# Reading a Modelled Antibody Interface, Substitution by Substitution

The target is the NTP pyrophosphohydrolase MazG putative catalytic core domain-containing protein from Parcubacteria group.

Target sequence: MTLEEFQKFIDEQDAFFRSLGKSASERERVLARTVKLSEELGELCDEVLASQGFQRAGKMETRDQNGLGDEFADVAIVTFLLAKSMNVDIMAALDRKVKKIKEKHNKQLESGSVA

Starting antibody Fv, heavy chain (HC) and light chain (LC): VH: EVQLVESGGGLVQPGGSLRLSCATSGYPENIHSIHWVRQAPGKGLEWVASIKISSGSTNYNQRFKGRFTISLDKSKRTAYLQMNSLRAEDTAVYYCASEAFRALAYWGQGTLVTVSS VL: DIQMTQSPSSLSASVGDRVTITCRASQSIRNFLRIRLHWYQQKPGKAPKVLISYVSILRSGVPSRFSGSGSGTDFTLTISSLQPEDFATYYCQHYFSRLPTFGQGTKVEIK

Computed backbone of the complex, before any changes:
Amino acid sequence: MTLEEFQKFIDEQDAFFRSLGKSASERERVLARTVKLSEELGELCDEVLASQGFQRAGKMETRDQNGLGDEFADVAIVTFLLAKSMNVDIMAALDRKVKKIKEKHNKQLESGSVA
Amino acid sequence: EVQLVESGGGLVQPGGSLRLSCATSGYPENIHSIHWVRQAPGKGLEWVASIKISSGSTNYNQRFKGRFTISLDKSKRTAYLQMNSLRAEDTAVYYCASEAFRALAYWGQGTLVTVSS
Amino acid sequence: DIQMTQSPSSLSASVGDRVTITCRASQSIRNFLRIRLHWYQQKPGKAPKVLISYVSILRSGVPSRFSGSGSGTDFTLTISSLQPEDFATYYCQHYFSRLPTFGQGTKVEIK
């Protein structure tokens, strides 16, 4: 899956949830997606703890074979949905951040400084 | 107001199949998943299966895995429970419920499935 | 496999009584952010209704006479002054990952 395909999926999912018949304001939608992100992160943490033996989960036969990967994916999807509802171009933000990090590292290598 | 309505229950012979439907008037805020929960006459609640709205990911109570299949038609806002190889002990009221804020916050009225010769 | 065992299975009480229902997990319950243990009320012929989420958080519209507490393996639902509308069956429920498990229920009956 390309990033363009993923963004198209996010746009479709956002439109789908908006069409579901409840008249939520944009403010309510942003707050709901914020809470949902926290919930999905908690699910991911539970799967990580189970995979590392720190806490017994339900039996692996009762979980989806891709349970851990699905939890990582769910966190990413909700993050992109929240960004979209806040009118944040998350791909542009990622590009800018990655560029800044690379520039900082290059300046450190050129000058021998840590900053 | 979010409402869930189950349908498709009825009398079926052992070994038979039945498909239950759960139609919703809309999804609540922070909808996570749709669940099927059953209750045999005079007995407690038993979780059957769930399907996550965002991904379509499914989970099953191991007692029913292989015989029961949950699915979701997002465009119709309808979840389904396909029940195969039914046994007398599957006789119960089957509820659908929506999970929001990690609790089963909204429940339908239930549909009765009777498995009897 | 976390099993939830409620006690008592049934009890008889009078209006005004303090009622305590316990739910014991077969293993210590630990979640990253909050313990996903919930309490439901079911009246005869009706679907269950969530009363308390995350051990102790009262759902909107639920009377303040209901409270929940607990940690580890032991959790309680308390009704401080039983009312006529509180005669029902009560269930605890635990989530770990996406695996919900119900207790067997506690029936609260009029004495």
């Amino acid at each position: 899956m390309t990033l363009e395909e993923f963004q198209k999926f996010i746009d479709e999912q956002d439109a789908f949830f908006r069409s579901l018949g409840k008249s939520a304001s944009e403010r309510e939608r942003v707050l709901a997606r914020t809470v949902k992100l926290s919930e999905e992160l908690g699910e991911l943490c539970d799967e990580v703890l189970a995979s590392q033996g720190f806490q017994r989960a339900g039996k692996m036969e009762t979980r989806d074979q891709n349970g851990l990967g699905d939890e990582f994916a769910d966190v990413a999807i909700v993050t992109f949905l929240l960004a979209k509802s806040m009118n944040v171009d998350i791909m542009a933000a990622l590009d800018r951040k990655v560029k800044k990090i690379k520039e900082k590292h290059n300046k450190q290598l050129e000058s021998g400084s840590v900053a | 107001e979010v409402q869930l309505v189950e349908s498709g229950g009825g009398l079926v012979q052992p070994g038979g199949s039945l498909r239950l439907s759960c139609a919703t008037s809309g999804y609540p805020e922070n909808i996570h998943s749709i669940h099927w929960v059953r209750q045999a006459p005079g007995k407690g609640l038993e979780w059957v299966a769930s399907i996550k709205i965002s991904s379509g990911s499914t989970n099953y109570n191991q007692r029913f895995k292989g015989r029961f299949t949950i699915s979701l038609d997002k465009s119709k806002r309808t979840a389904y429970l396909q029940m195969n190889s039914l046994r007398a002990e599957d006789t119960a009221v089957y509820y659908c419920a929506s999970e929001a804020f990690r609790a089963l916050a909204y429940w339908g009225q239930g549909t009765l499935v009777t498995v009897s010769s | 496999d976390i099993q939830m065992t409620q006690s008592p299975s049934s009890l008889s009480a009078s209006v005004g009584d303090r009622v305590t229902i316990t739910c014991r997990a077969s293993q210590s319950i630990r979640n990253f952010l909050r313990i996903r243990l919930h309490w439901y009320q079911q009246k005869p012929g009706k679907a269950p209704k969530v009363l308390i989420s995350y051990v102790s958080i009262l759902r909107s519209g639920v009377p303040s006479r209901f409270s929940g507490s607990g940690s580890g393996t032991d959790f309680t639902l308390t009704i401080s002054s039983l009312q006529p509308e509180d005669f029902a069956t009560y269930y605890c429920q635990h989530y770990f990952s996406r695996l919900p498990t119900f207790g067997q229920g506690t029936k609260v009956e009029i004495k």

Residues are numbered sequentially along each chain shown. Every structure and every change in binding described here is a model's computation; none has been measured.

## HC S54L/R102F, LC S97A

This triple mutant is a better predicted binder than the starting design and becomes the reference. In CDR-H2, S54 only grazes target F9, Q13 and D74, whereas L54 lies against F17, D74 and I77. In CDR-H3, R102 rests on E39; F102 also reaches G42 and E43. In CDR-L3, S97 gives up a hydrogen bond to E47, and the backbone of A97 bonds to D46. Leucine's apolar side chain probably suits F17 and I77 better than serine's hydroxyl, though the three substitutions are not separated.

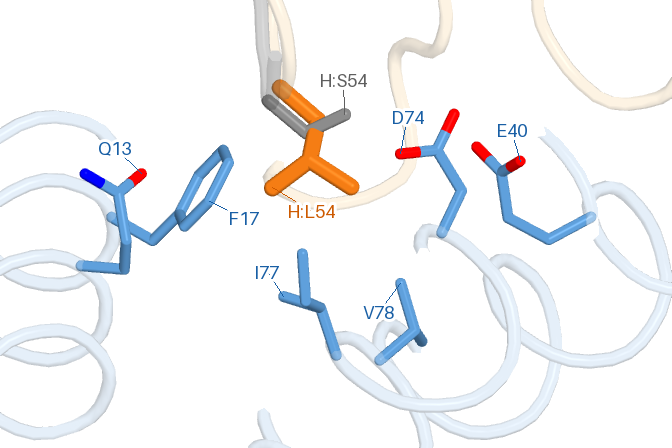
HC S54L, with target residues Q13, F17, E40, D74, I77 and V78; the old side chain is gray, the new one orange and the target blue. These views use one predicted model apiece and draw its polar contacts as dashes; the discussion ignores those that don't recur across predictions.

## HC S55W/F102I

This double mutant is predicted to bind about as well as the reference, which stays in place. In CDR-H2, S55 has only a faint contact with D74, and W55 forms a hydrogen bond to it. In CDR-H3, F102 lies against E39, G42 and E43, while I102 keeps just a light touch on E39. The gain at 55 may offset the loss of aromatic surface at 102, but the pair cannot tell us.

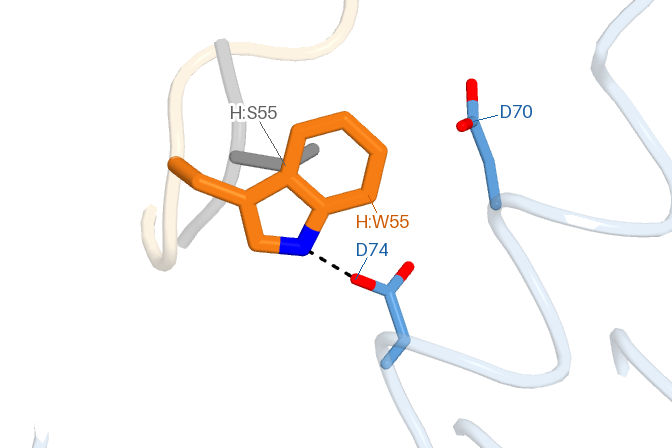
HC S55W, with target residues D70 and D74.

## LC I29L/L99R

The pair is expected to help, and the mutant becomes the new reference. In CDR-L1, I29 and L29 make the same slight contact with Q55. In CDR-L3, L99 has no steady partner on the target, and R99 comes just within reach of E61. Opposite charge may favor arginine there, but so light a contact explains little by itself.

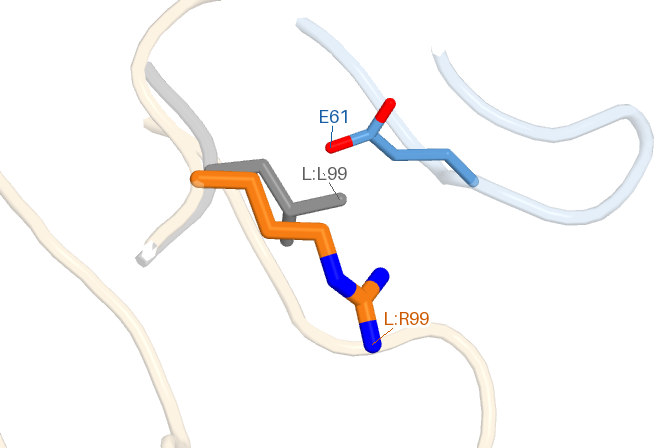
LC L99R, with target residue E61.

## HC S57R, LC F96Y

Here the mutant is a poorer predicted binder, so the reference is unchanged. In CDR-H2, S57 scarcely meets D64, while R57 forms salt bridges with D64, D70 and E71. In CDR-L3, F96 covers D46, L49, A50, Q55 and A57; Y96 keeps only D46. The added hydroxyl may suit the apolar neighbors L49 and A50 less well, and the new salt bridges evidently do not rescue the pair.

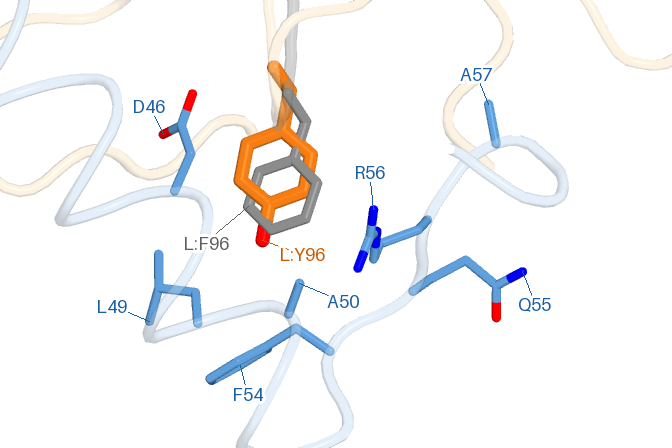
LC F96Y, with target residues D46, L49, A50, F54, Q55, R56 and A57.

## HC F102I, LC Y95F

Together these substitutions are expected to hurt, and the reference stands. In CDR-H3, F102 sits on E39 and G42, whereas I102 only brushes V35 and E39. In CDR-L3, Y95 lightly touches E43 and D46, and F95 keeps only D46. Isoleucine lacks the flat aromatic surface of phenylalanine, which may matter here, but the change at 95 could contribute as much.

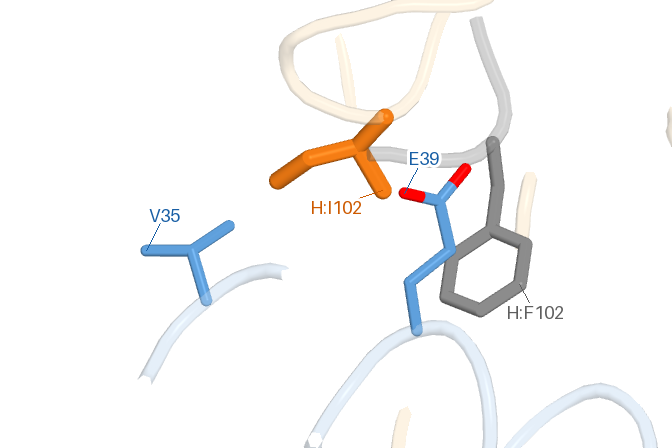
HC F102I, with the old binder laid onto the new pose and target residues V35 and E39.

## LC R30S/R99Y

This mutant comes out level with the reference, which is kept. In CDR-L1, R30 lies against F54 and its backbone bonds to Q55; S30 retains only a weak contact with Q55. In CDR-L3, R99 hardly meets E61, while Y99 covers G58, K59 and M60 and its side chain bonds to the backbone of K59. Tyrosine's larger contact may compensate for what the shorter serine gives up.

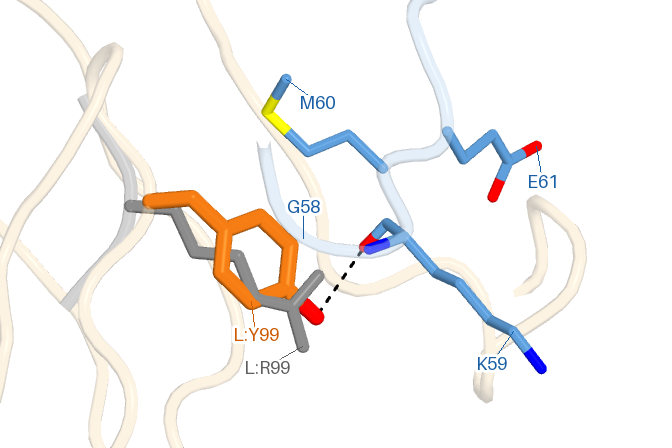
LC R99Y, with target residues G58, K59, M60 and E61.

## HC Y27K, LC Y95N

No clear change in binding is predicted for this pair, and the reference remains. In CDR-H1, Y27 spreads over G21, A24, R29 and A32; K27 turns to E28 instead. In CDR-L3, N95 keeps a faint contact with D46 but loses the one Y95 has with E43. Attraction between K27 and the acidic E28 may make up for the lost aromatic surface.

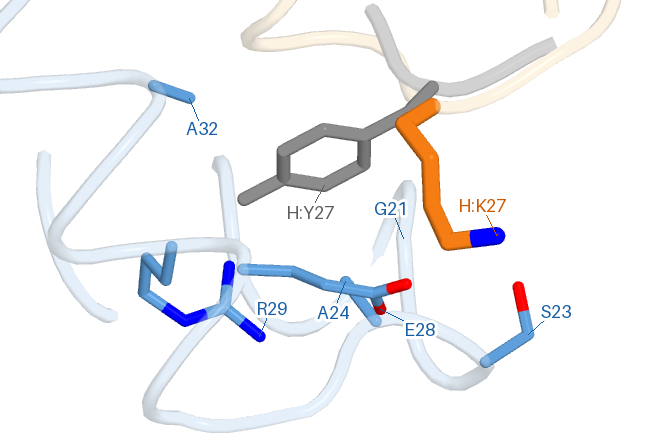
HC Y27K, with target residues G21, S23, A24, E28, R29 and A32.

## HC L54V/F101I, LC L29F

The triple mutant is a poorer predicted binder, and the reference holds. In CDR-H2, L54 packs against F17 and I77; V54 keeps F17 and meets K36, but loses I77. In CDR-H3, I101 reproduces F101's contact with V35 and backbone hydrogen bond to E39. In CDR-L1, L29 and F29 both touch Q55 only slightly. Valine's shorter side chain is a plausible cause, though not an isolated one.

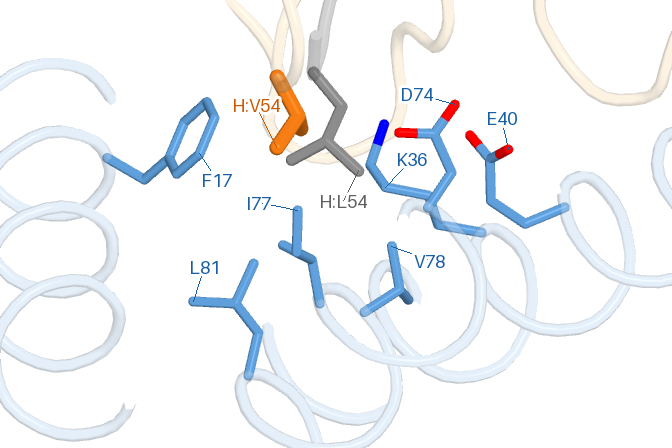
HC L54V, with target residues F17, K36, E40, D74, I77, V78 and L81.

## LC Y95F/R99K

This CDR-L3 pair is expected to hurt, so the reference is retained. Y95 has light contacts with E43 and D46, and F95 has no steady contact at all. R99 just reaches E61, while K99 lies against M60. Position 99 keeps its positive charge, so the loss of tyrosine's polar hydroxyl beside two acidic residues is one possible reason.

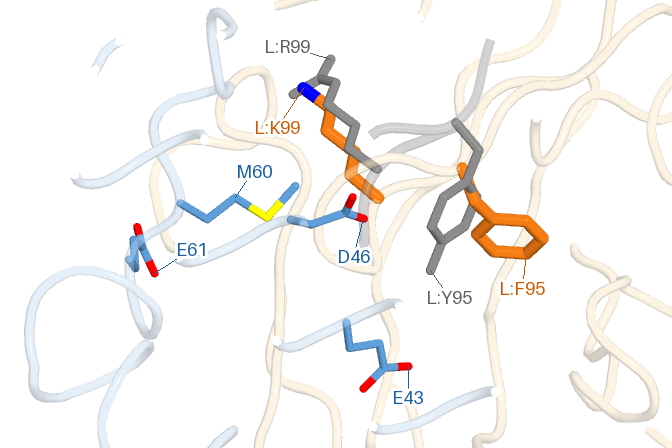
LC R99K and LC Y95F, with target residues E43, D46, M60 and E61.

## HC F102W, LC N31D/F96Y

Compared with the reference, which carries on, this mutant is predicted to bind less well. In CDR-H3, W102 keeps F102's contacts with E39 and G42, adding S38 and a backbone hydrogen bond to E39. In CDR-L1, N31 touches D46 and L49 lightly; D31 sets a second negative charge near D46. In CDR-L3, Y96 bonds to the backbone of D46 and Q55 but loses F96's contacts with L49 and A50. Repulsion between D31 and D46 may contribute.

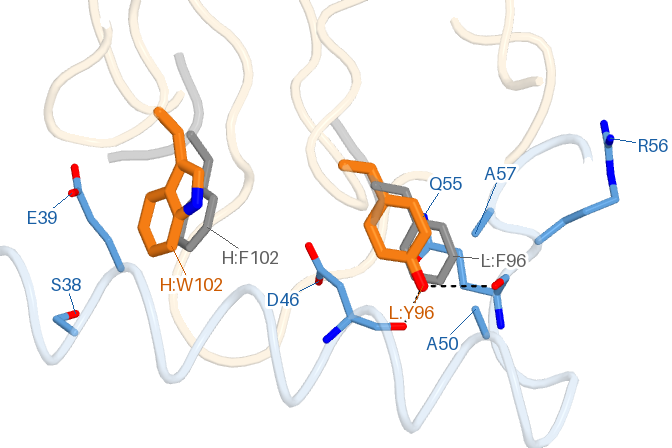
LC F96Y and HC F102W, with target residues S38, E39, D46, A50, Q55, R56 and A57.

## HC G56D/A100K

This double mutant is a better predicted binder and becomes the reference. In CDR-H2, neither G56 nor D56 has a steady contact with the target. In CDR-H3, A100 just touches E39, and K100 makes light contact with V35 and E39. Lysine's positive charge plausibly suits the acidic E39, while nothing in the contacts shows what D56 does.

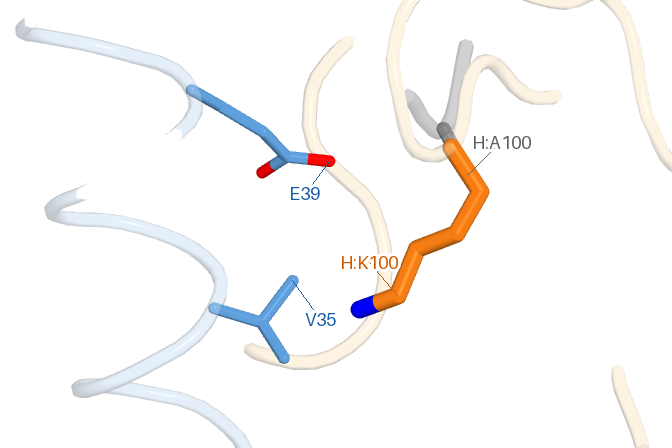
HC A100K, with target residues V35 and E39.

## HC N30D/L54F/F102R

The combination is expected to hurt, leaving the reference as it was. In CDR-H1, N30 and D30 both meet A32 only faintly. In CDR-H2, L54 rests on E40, D74 and V78; F54 trades the two acids for F17, K36, I77 and L81, keeping V78. In CDR-H3, R102 loses F102's contact with G42, though its side chain bonds to the backbone of E39. F54's wider apolar contact would not predict a loss; giving up aromatic surface at 102 might.

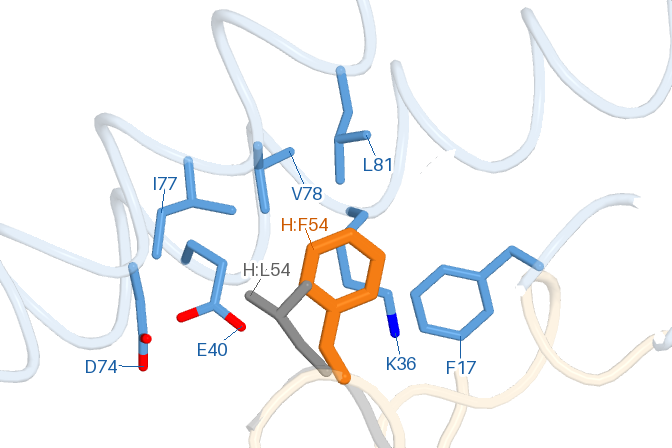
HC L54F, with target residues F17, K36, E40, D74, I77, V78 and L81.

## HC I53F, LC N31D

This mutant and the reference are predicted to bind about equally, and the reference stays. In CDR-H2, I53 grazes F17, and F53 packs against it more fully. In CDR-L1, N31 lightly touches D46 and L49, while D31 bonds to Q55 but brings like charge close to D46. The added aromatic contact may balance that repulsion.

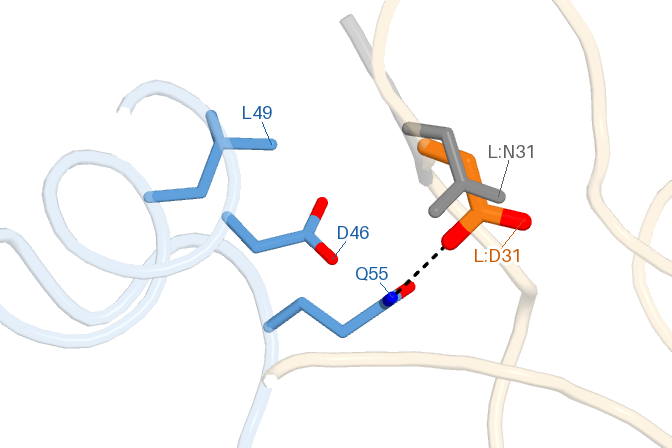
LC N31D, with target residues D46, L49 and Q55.

## HC P28L/F101L

The pair is expected to help, and this mutant replaces the reference. In CDR-H1, P28 packs against L20, whereas L28 only skims it. In CDR-H3, L101 keeps both of F101's interactions, the contact with V35 and the backbone hydrogen bond to E39. These contacts do not explain the gain.

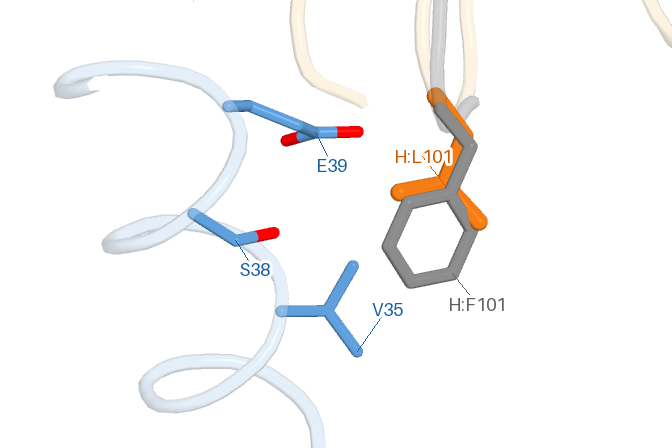
HC F101L, with target residues V35, S38 and E39.

## HC L54Q, LC F96P

This last mutant is a poorer predicted binder, so the reference is final. In CDR-H2, L54 contacts K36, E40, D74 and V78; Q54 holds K36 and gains F17 but loses the others. In CDR-L3, F96 covers D46, A50, Q55 and A57, and P96 barely reaches D46. Losing the aromatic ring at 96 probably costs contact, but polar glutamine at 54 may matter too.

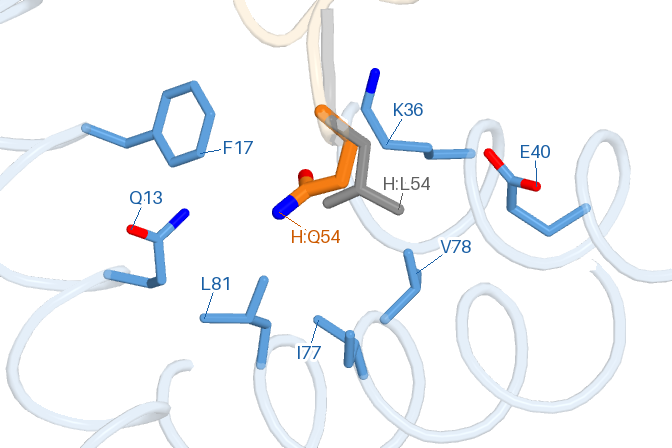
HC L54Q, with target residues Q13, F17, K36, E40, I77, V78 and L81.

## The final design

The reference from HC P28L/F101L is the overall best, and is predicted to bind far better than the starting design.

Final antibody Fv, heavy and light chains: VH: EVQLVESGGGLVQPGGSLRLSCATSGYLENIHSIHWVRQAPGKGLEWVASIKILSDSTNYNQRFKGRFTISLDKSKRTAYLQMNSLRAEDTAVYYCASEKLFALAYWGQGTLVTVSS VL: DIQMTQSPSSLSASVGDRVTITCRASQSLRNFLRIRLHWYQQKPGKAPKVLISYVSILRSGVPSRFSGSGSGTDFTLTISSLQPEDFATYYCQHYFARRPTFGQGTKVEIK

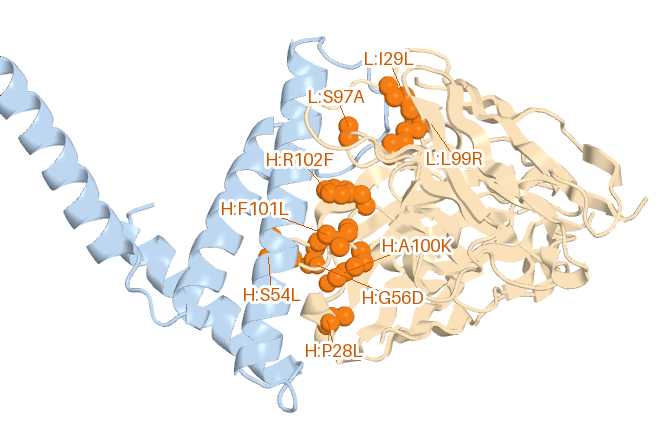
The whole final complex, with the target pale blue, the binder pale orange and the side chains that differ from the start as orange spheres.

## What this target wants from a binder

The predictions favor a mid-sized apolar side chain at HC 54, beside F17, K36, D74, I77 and V78. Leucine arrives in a better mutant, and valine, phenylalanine and glutamine all appear in poorer ones, always with other substitutions. At HC 102, phenylalanine over E39 and G42 is the safest choice: tryptophan and arginine come with losses, isoleucine with a loss or no change. At LC 96, phenylalanine is again favored, with tyrosine and proline found only in poorer mutants.

Much of the target's surface here is acidic, and the final model answers with positive charge: HC K52 pairs with E40, E43, E71 and D74, LC R36 with D46, and LC R98 with E43. These three are never varied, so their value is inferred. Added charge is no guarantee, as HC S57R shows, but HC K100 and LC R99 both arrive in better mutants.

It seems wise to avoid a negative charge at LC 31, near D46, and to keep tyrosine at LC 95, since phenylalanine there accompanies two losses. Because every mutant combines substitutions, each of these lessons is a lead to test singly.